# Mutating a nanobody against dTDP-4-dehydrorhamnose 3,5-epimerase

Target, dTDP-4-dehydrorhamnose 3,5-epimerase from Alteromonadales: MSNPIAAEGLHLLQELEAAMRSRGLWSQTPPGAEALSSQAPFACDTLTFEQWLQFIFVPKLTALIEANEPLPGAMKILPMAQQSWRDTPDTQRVERVLARFDALYEEA

Starting nanobody, numbered sequentially along the chain: QVQLQESGGGLVQPGGSLRLSCAASGDISKFSNMGWYRQSPGKQRELVATILRGFGIFHVYSVKGRFTISRENAKNAWYLQMNSLKPEDTGVYYCHAESSSGTESWGQGTQVTVSS

Structure prediction before any mutation:
């Protein structure tokens, strides 16, 4: 039996990567290992929002979906993007994908 | 519905520090996110920092390196340590939380004024 929320979540992750690549927000080189440490709040303080999306959000959500783990519930990622990209042009495609993430998990 | 109450606001000189506290009437371990927003005069309420359960902490760029959000589950509270305050940080600061089902709770707000 398919899980439509999990399937849509995986689809949105693919769309997020595509939108970020198209806008030039997807990095080919990861940040240093200390910046990615899950034990340090510094990871959130040393990463740009687009780095946080690529190196924290996407891998963690993908792992949860693939392991059939419960998702953490409602998220408000769109406000983070709107604040982070207030002065960054042409981010609307990425923001629309993030709005769909917010909507998907509020209904779960 | 969980009730939220901010404290710790006030008047401070540029370069100063304040620590805001948000006390919740219920168990904060059940929230999917908890955070701080601010509203400057004439502007919309804006996110400052948030804790996303399972994904970590996020601070907006304008406060990165100066503000730190933290939580104490045992006290049903979270905090915003604000250092190196600037006049542009002036505004009403609100704590916010959201349950996993999407139910939002907001505090009443606490004024922070950064002025010489």
């Amino acid at each position: 039996m398919s899980n439509p929320i999990a399937a849509e979540g995986l689809h949105l992750l693919q769309e997020l990567e595509a939108a970020m690549r198209s806008r030039g927000l997807w990095s080919q080189t990861p940040p240093g290992a200390e910046a990615l440490s899950s034990q340090a709040p510094f990871a959130c303080d040393t990463l740009t929002f687009e780095q946080w999306l690529q190196f924290i959000f996407v891998p963690k959500l993908t792992a949860l979906i693939e392991a059939n783990e419960p998702l953490p519930g409602a998220m408000k990622i769109l406000p983070m993007a709107q604040q982070s990209w207030r002065d960054t042009p042409d981010t609307q495609r990425v923001e629309r994908v993030l709005a769909r993430f917010d909507a998907l998990y509020e209904e779960a | 519905q969980v009730q939220l109450q901010e404290s710790g606001g006030g008047l401070v000189q540029p370069g100063g520090s304040l620590r805001l506290s948000c006390a919740a009437s219920g168990d904060i371990s059940k929230f999917s996110n908890m955070g701080w927003y601010r509203q400057s005069p004439g502007k919309q309420r804006e996110l400052v920092a948030t804790i996303l359960r399972g994904f970590g902490i996020f601070h907006v760029y304008s406060v990165k390196g100066r503000f730190t959000i933290s939580r104490e589950n045992a006290k049903n509270a979270w905090y915003l340590q604000m250092n190196s305050l600037k006049p542009e940080d002036t505004g009403v600061y609100y704590c916010h939380a959201e349950s996993s089902s999407g139910t939002e709770s907001w505090g009443q707000g606490t004024q922070v004024t950064v002025s010489s």

All structures and binding effects here are computed, not measured.

## Trial 1: I57V

Q: The starting binder has no reliable pose, so its contacts are unknown. What does shortening Ile57 in CDR2 do?

A: Predicted binding is essentially unchanged, and the mutation is dropped. Val57 only grazes target Cys44 and Trp52.

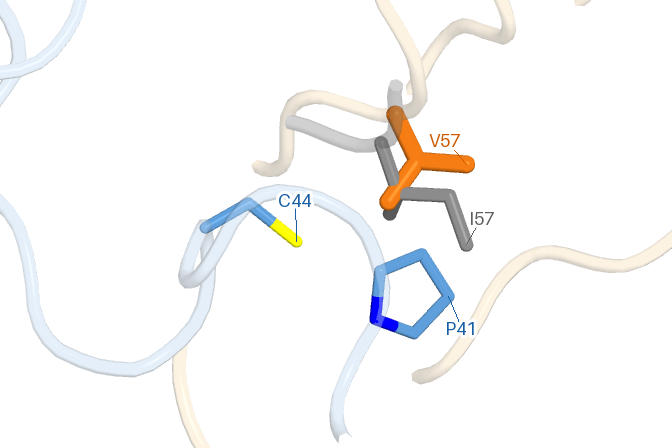
I57V near target Pro41 and Cys44, with the old side chain gray, the new one orange and target residues blue. In every panel, a dashed line is a polar contact in that particular model; the text counts only contacts that most of the models share.

## Trial 2: R53H + H59N

Q: Binder Arg53 and His59, both in CDR2, also lack defined contacts. How do histidine and asparagine compare?

A: No real change in affinity is expected, so the starting sequence remains the working design. His53 brushes target Pro72, and Asn59 hydrogen-bonds to target Asp45, apparently to little effect.

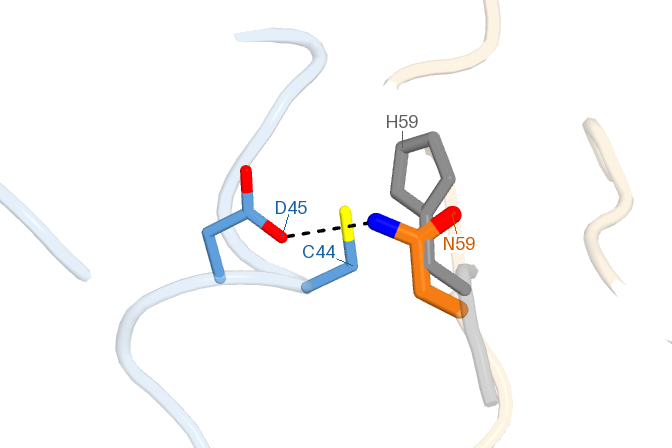
H59N with target Cys44 and Asp45.

## Trial 3: L52F + G54Q

Q: What happens when CDR2 residues Leu52 and Gly54, likewise without defined contacts, gain larger side chains?

A: The variant is predicted to bind more tightly and becomes the working design. Phe52 packs against target Trp52, Met75 and Met80. Gln54 rests on target Leu64 and Pro72 and hydrogen-bonds to the backbone of Pro70. The ring probably suits this hydrophobic surface while the amide finds a polar partner, though their contributions cannot be separated.

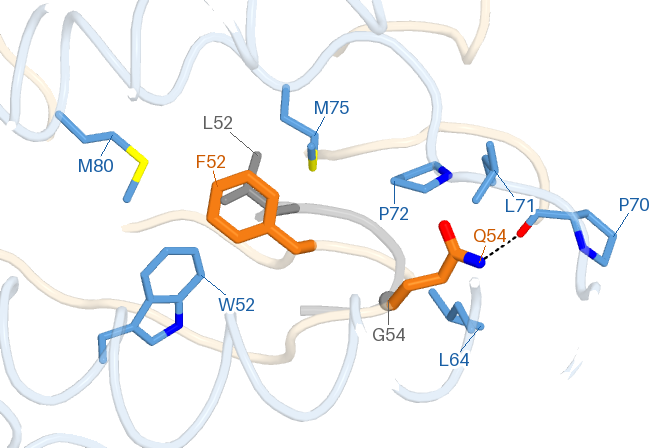
L52F and G54Q with target Trp52, Leu64, Pro70, Pro72, Met75 and Met80.

## Trial 4: T50V + E98K

Q: Binder Thr50 in CDR2 makes no lasting contact. Glu98 in CDR3 lies against target Ala74 and forms a salt bridge with Lys76. What follows from valine and lysine here?

A: A large predicted loss follows, and the pair is discarded. No reliable pose remains. Lys98 may repel target Lys76, although Val50 could also disturb the binder.

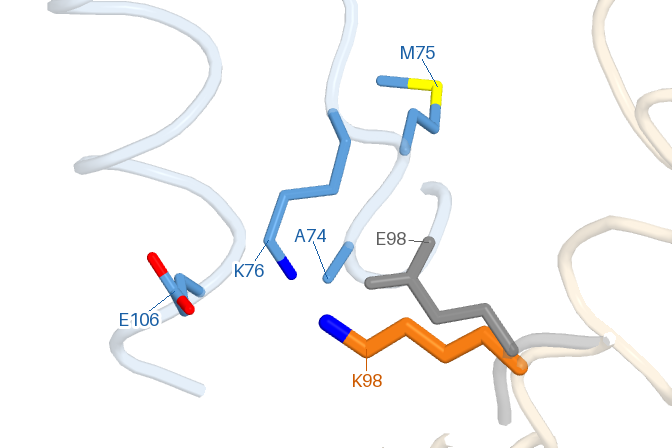
E98K overlaid on the earlier pose, near target Ala74, Lys76 and Glu106.

## Trial 5: F52I + F58Y

Q: In CDR2, Phe52 contacts target Trp52, Met75 and Met80, while Phe58 contacts target Phe49, Trp52 and Met80. How do isoleucine and tyrosine fare?

A: They are expected to reduce affinity sharply and are not kept. The model finds no convincing pose. A branched chain may fill the first site poorly, or the added hydroxyl may crowd the second.

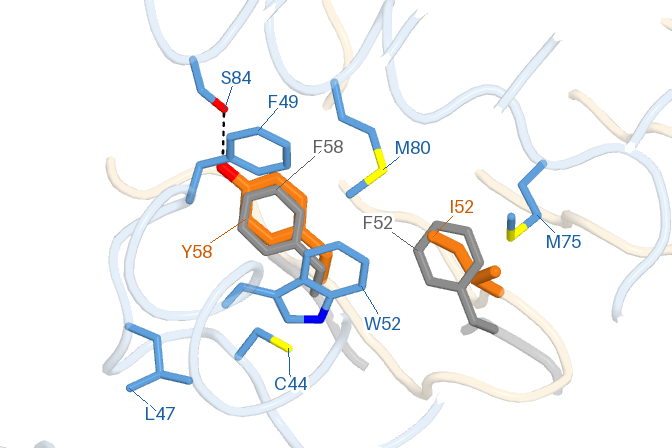
F52I and F58Y with target Phe49, Trp52, Met75 and Met80.

## Trial 6: I57P

Q: Binder Ile57 in CDR2 now just brushes target Trp52. What does proline do here?

A: It brings a large predicted gain and joins the working design. Contacts do not explain this: Pro57 also only brushes target Trp52, and binder Lys64 loses a hydrogen bond to the backbone of target Leu47. Proline restricts the backbone, so it may hold CDR2 in a shape that presents the neighboring aromatic rings well.

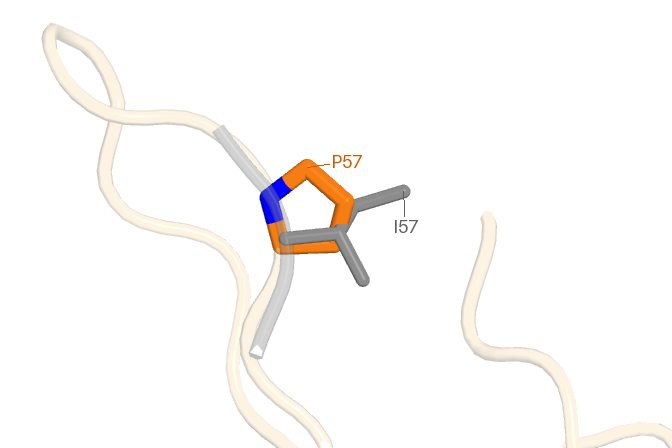
I57P, with no target residue near enough to draw.

## Trial 7: S101R

Q: Ser101 in CDR3 grazes target Ala74. What does a long, positive side chain change?

A: The variant is predicted to bind about as well and is set aside. Arg101 makes the same faint contact, suggesting that this position is peripheral.

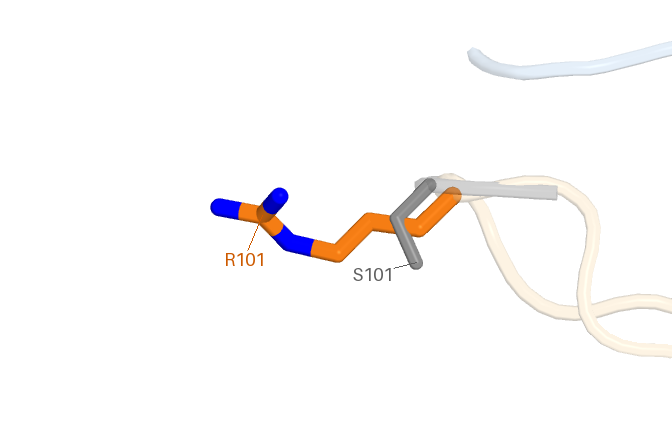
S101R, with no target residue within drawing range.

## Trial 8: K30R + E98V + S100R + S101R

Q: Binder Lys30 in CDR1 has no stable contact. In CDR3, Glu98 touches target Ala74 and pairs with Lys76, Ser100 shares a backbone hydrogen bond with Ala74, and Ser101 grazes it. What do three arginines and a valine do?

A: Together they are expected to enhance affinity, and all four are carried forward. Val98 packs on target Ala74 and Lys76, so the salt bridge is dispensable here. Arg100 keeps the backbone bond, lies against target Gly73 and hydrogen-bonds to the backbone of Leu71. Binder Asn33 gains a bond to the backbone of target Met75, while Arg30 makes no steady contact and Arg101 only faint ones. A closer fit along this target loop is the likely reason, though no single mutation can be credited.

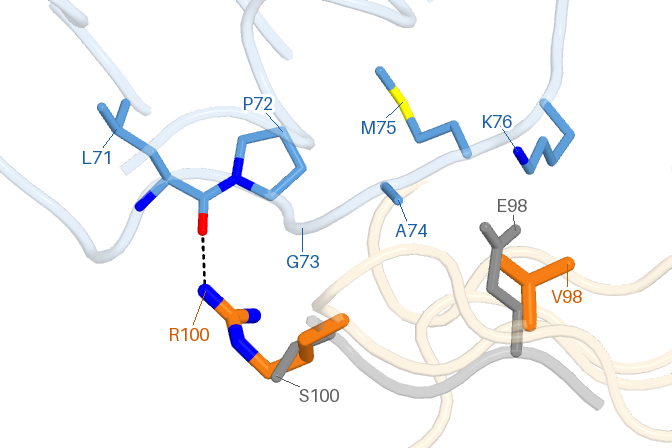
E98V and S100R along target Leu71 through Lys76.

## Trial 9: F52G + F58H + S99Q + E104D

Q: CDR2 residues Phe52 and Phe58 cover target Phe49, Trp52, Met75, Ile77 and Met80 between them. In CDR3, Ser99 brushes target Ala74 and Glu104 rests on Lys76. How does replacing all four turn out?

A: The variant is predicted to bind far more weakly and is dropped. It has no dependable pose. Removing one ring and making the other polar probably strips away hydrophobic packing, although the CDR3 mutations may contribute.

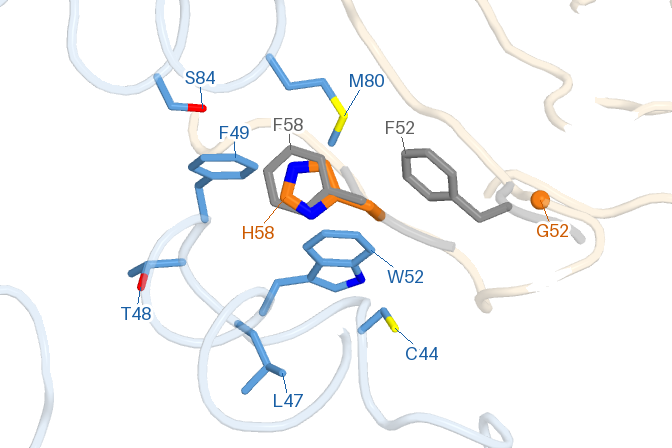
F52G and F58H overlaid on the earlier pose, beside target Phe49, Trp52 and Met80.

## Trial 10: S32R + F55Y + R101K + G102D

Q: Ser32 in CDR1 hydrogen-bonds to the backbone of target Ala74. Phe55 in CDR2 nestles among target Trp52, Phe57, Lys60, Leu61, Pro72 and Met75. CDR3 residues Arg101 and Gly102 skim the target near Ala74 and Glu106. What does this set do?

A: Predicted binding is much worse, so the working design stands. No pose is well supported. The largely nonpolar pocket may not accept a hydroxyl, or arginine may not fit where the small serine did.

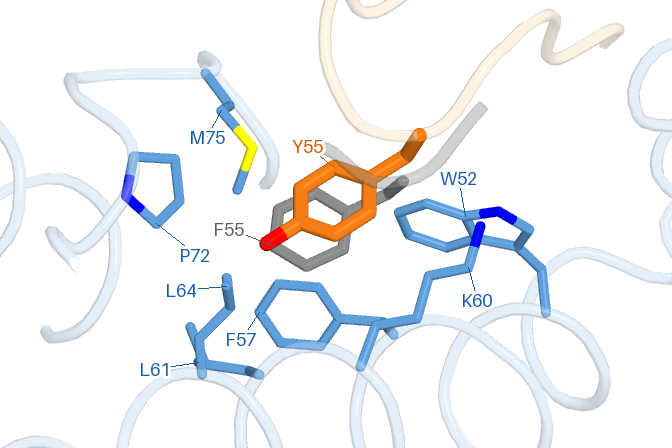
F55Y among target Trp52, Phe57, Lys60, Leu61, Pro72 and Met75.

## Trial 11: N33A + F52L + P57A + T103A

Q: Asn33 in CDR1 bonds to the backbone of target Met75. In CDR2, Phe52 packs on target Trp52, Met75, Ile77 and Met80, and Pro57 grazes Cys44 and Trp52. Thr103 in CDR3 has no steady contact. What comes of smaller residues?

A: The result is a predicted loss, and none is kept. Leu52 no longer reaches target Ile77, Ala33 loses the hydrogen bond, and Ala57 only brushes target Trp52. Binder Glu104 gains a salt bridge with target Lys76, but thinner packing and a looser CDR2 may outweigh it.

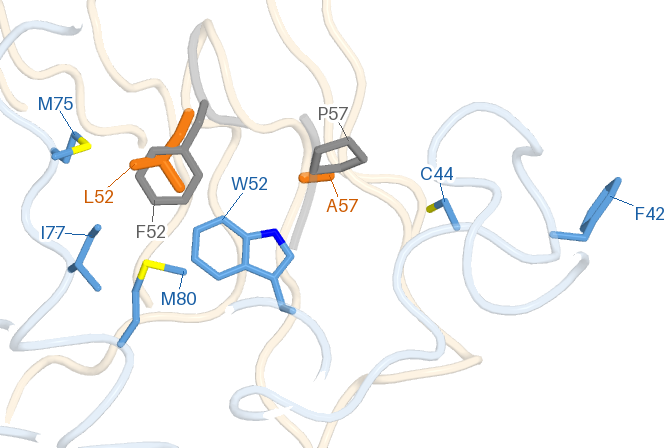
F52L and P57A with target Cys44, Trp52, Met75, Ile77 and Met80.

## Trial 12: F55Q + G102R

Q: Phe55 in CDR2 fills the pocket around target Phe57 and Leu61, and Gly102 in CDR3 skims target Ala74, Lys76 and Glu106. How do glutamine and arginine compare?

A: Affinity is expected to fall steeply, and both are discarded. The binder has no credible pose. A polar amide likely replaces the ring poorly, but position 102 may also need glycine's small size or flexibility.

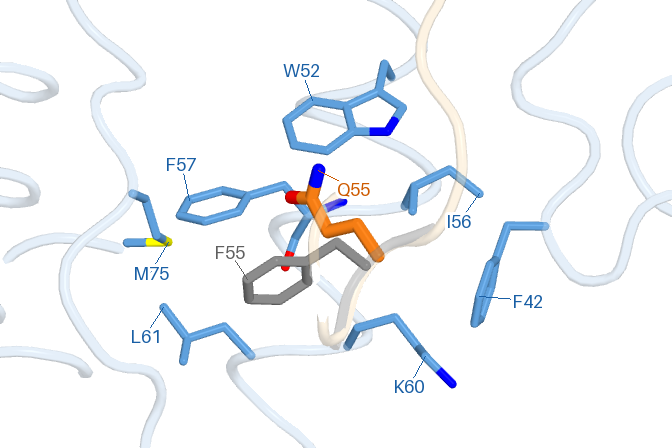
F55Q overlaid on the earlier pose, near target Trp52, Phe57, Leu61 and Met75.

## Trial 13: G56Q + E104R

Q: Gly56 in CDR2 has no lasting contact, and Glu104 in CDR3 lies against target Lys76. What do an added side chain and a reversed charge do?

A: The variant is predicted to bind much worse and is not adopted. It docks differently, with Arg104 forming a salt bridge to target Glu34 and packing on Thr46, while Gln56 makes no steady contact. Repulsion from target Lys76 or a distorted CDR2 could disfavor the earlier pose.

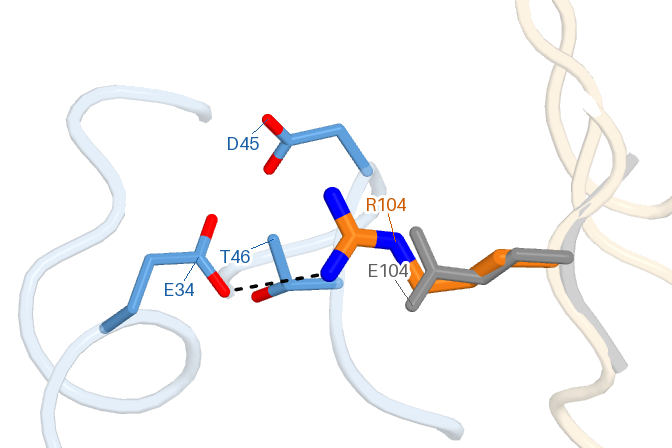
E104R near target Glu34, Asp45 and Thr46, with the old binder overlaid on the new pose.

## Trial 14: F31L + N33S + R53K + S99E

Q: Binder Phe31 in CDR1 and Arg53 in CDR2 make no stable contact. Asn33 in CDR1 bonds to the backbone of target Met75, and Ser99 in CDR3 brushes Ala74. What is the combined effect?

A: This variant is predicted to bind better and becomes the working design. Binder Glu104 gains a salt bridge with target Lys76, but Ser33 lacks the Met75 bond and binder Gln54 loses its bond to target Pro70. Of the new residues, only Glu99 touches the target, and faintly. The contacts offer no clear explanation, since that salt bridge also appears in trial 11.

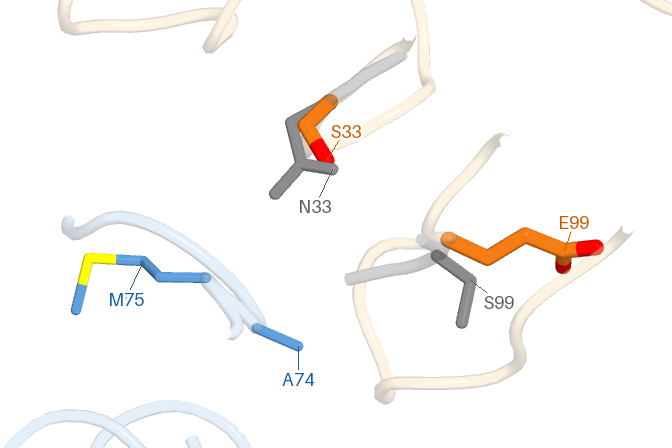
N33S and S99E near target Ala74 and Met75.

## Trial 15: P57Y + F58L

Q: In CDR2, the backbone of Pro57 now hydrogen-bonds to target Trp52, and Phe58 packs on target Phe49, Trp52 and Met80. What if the aromatic residue comes one position earlier?

A: The pair is expected to reduce affinity and is dropped. Tyr57 packs on target Cys44, and the backbone bond to target Trp52 passes to binder Phe55. Leu58 keeps target Phe49 and Trp52 but misses Met80. Lost rigidity, reduced packing or both may be responsible.

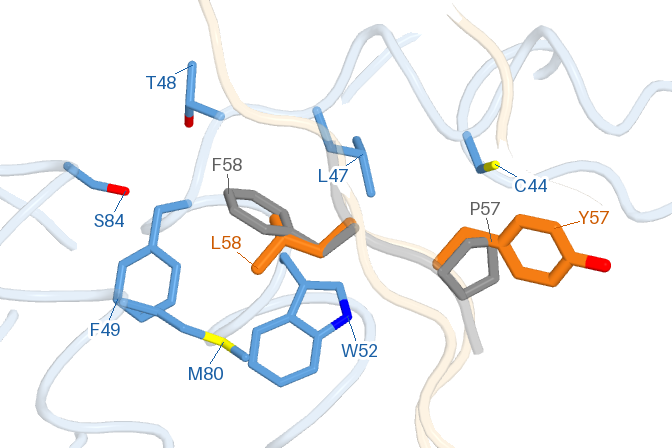
P57Y and F58L with target Cys44, Phe49, Trp52 and Met80.

## Trial 16: R30K + F52G + Q54F + E99S

Q: In CDR2, Phe52 contacts target Trp52, Met75, Ile77 and Met80, and Gln54 contacts Leu64 and Pro72. Arg30 in CDR1 has no steady partner, and Glu99 in CDR3 grazes target Ala74. How does shifting the ring from 52 to 54 fare in this set?

A: A large loss is predicted, so the working design is retained. Gly52 makes no lasting contact. Phe54 packs on target Phe57, Lys60, Leu61, Leu64, Pro72 and Met75, while binder Phe55 loses its hold on Lys60 and Leu61. Binder Leu47 also loses a backbone bond to target Gln83. The new ring seems to displace its neighbor while leaving the site of binder Phe52 unfilled.

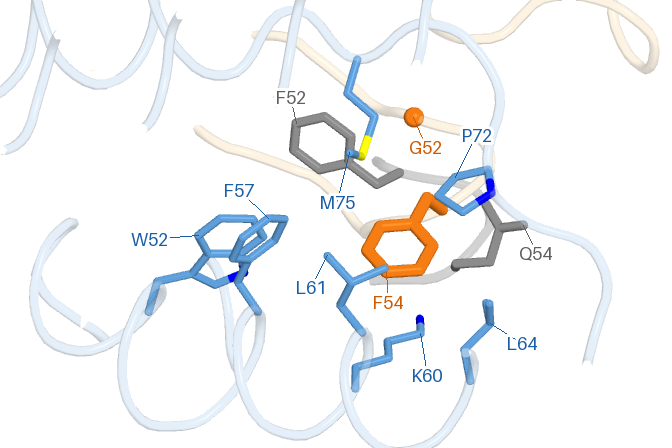
F52G and Q54F with target Trp52, Phe57, Lys60, Leu61, Leu64 and Met75.

## Trial 17: F52P + Q54F + P57A + E99S

Q: Binder Phe52, Gln54 and Glu99 start with those same contacts, and Pro57 has its backbone bond to target Trp52. What happens with proline at 52 instead of 57, phenylalanine at 54 and serine at 99?

A: The variant is predicted to bind far more weakly and is discarded. Pro52 reaches only target Trp52, Phe54 contacts the same residues as Gln54, and Ala57 loses the backbone bond. The bond from binder Leu47 to target Gln83 also disappears. Lost hydrophobic packing and an altered CDR2 shape are plausible causes.

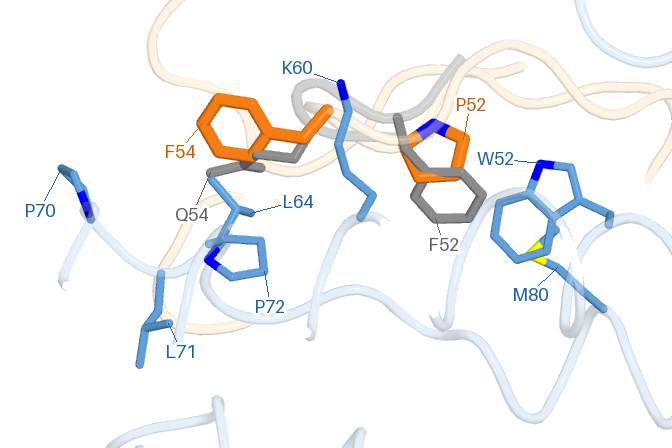
F52P and Q54F with target Trp52, Leu64, Pro72 and Met80.

## The resulting design

The best design overall comes from trial 14: QVQLQESGGGLVQPGGSLRLSCAASGDISRLSSMGWYRQSPGKQRELVATIFKQFGPFHVYSVKGRFTISRENAKNAWYLQMNSLKPEDTGVYYCHAVERRGTESWGQGTQVTVSS

It carries the mutations from trials 3, 6, 8 and 14, has a well-defined modelled interface, and is predicted to bind far more tightly than the start.

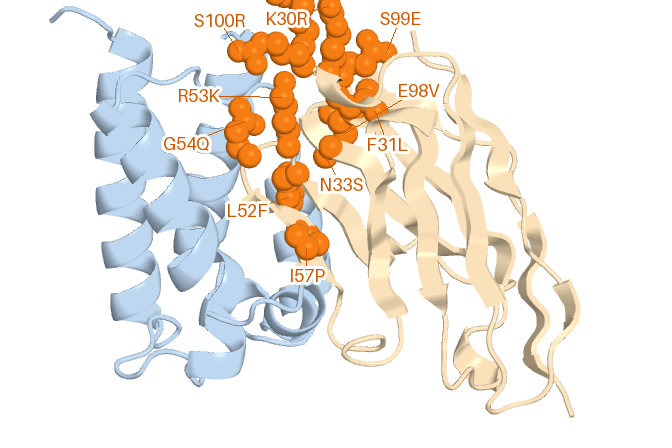
The whole final complex, with the target pale blue, the binder pale orange and side chains that differ from the start as orange spheres.

## What this target wants from a binder

The predictions favor three phenylalanines in CDR2. Binder Phe52 and Phe58 cover the hydrophobic surface around target Trp52 and Met80, and Phe55 fills the pocket by target Phe57 and Leu61. Binder Gln54 covers target Leu64 and Pro72, and Pro57, the only mutation with an isolated predicted gain, probably stiffens the loop.

Along target Leu71 to Lys76, the favored design uses backbone hydrogen bonds from binder Ser32 and Arg100, nonpolar packing from Val98, and a negative charge from Glu104. Binder framework residues Leu47 and Lys64 extend the interface to target Met80, Gln83 and Thr46, and binder His59 rests on target Asp45.

The predictions argue against shrinking the three rings or making them more polar, replacing Pro57, or placing a positive charge at binder positions 98 or 104, next to target Lys76. These cautions all rest on combined mutations, so they are less certain for any one position.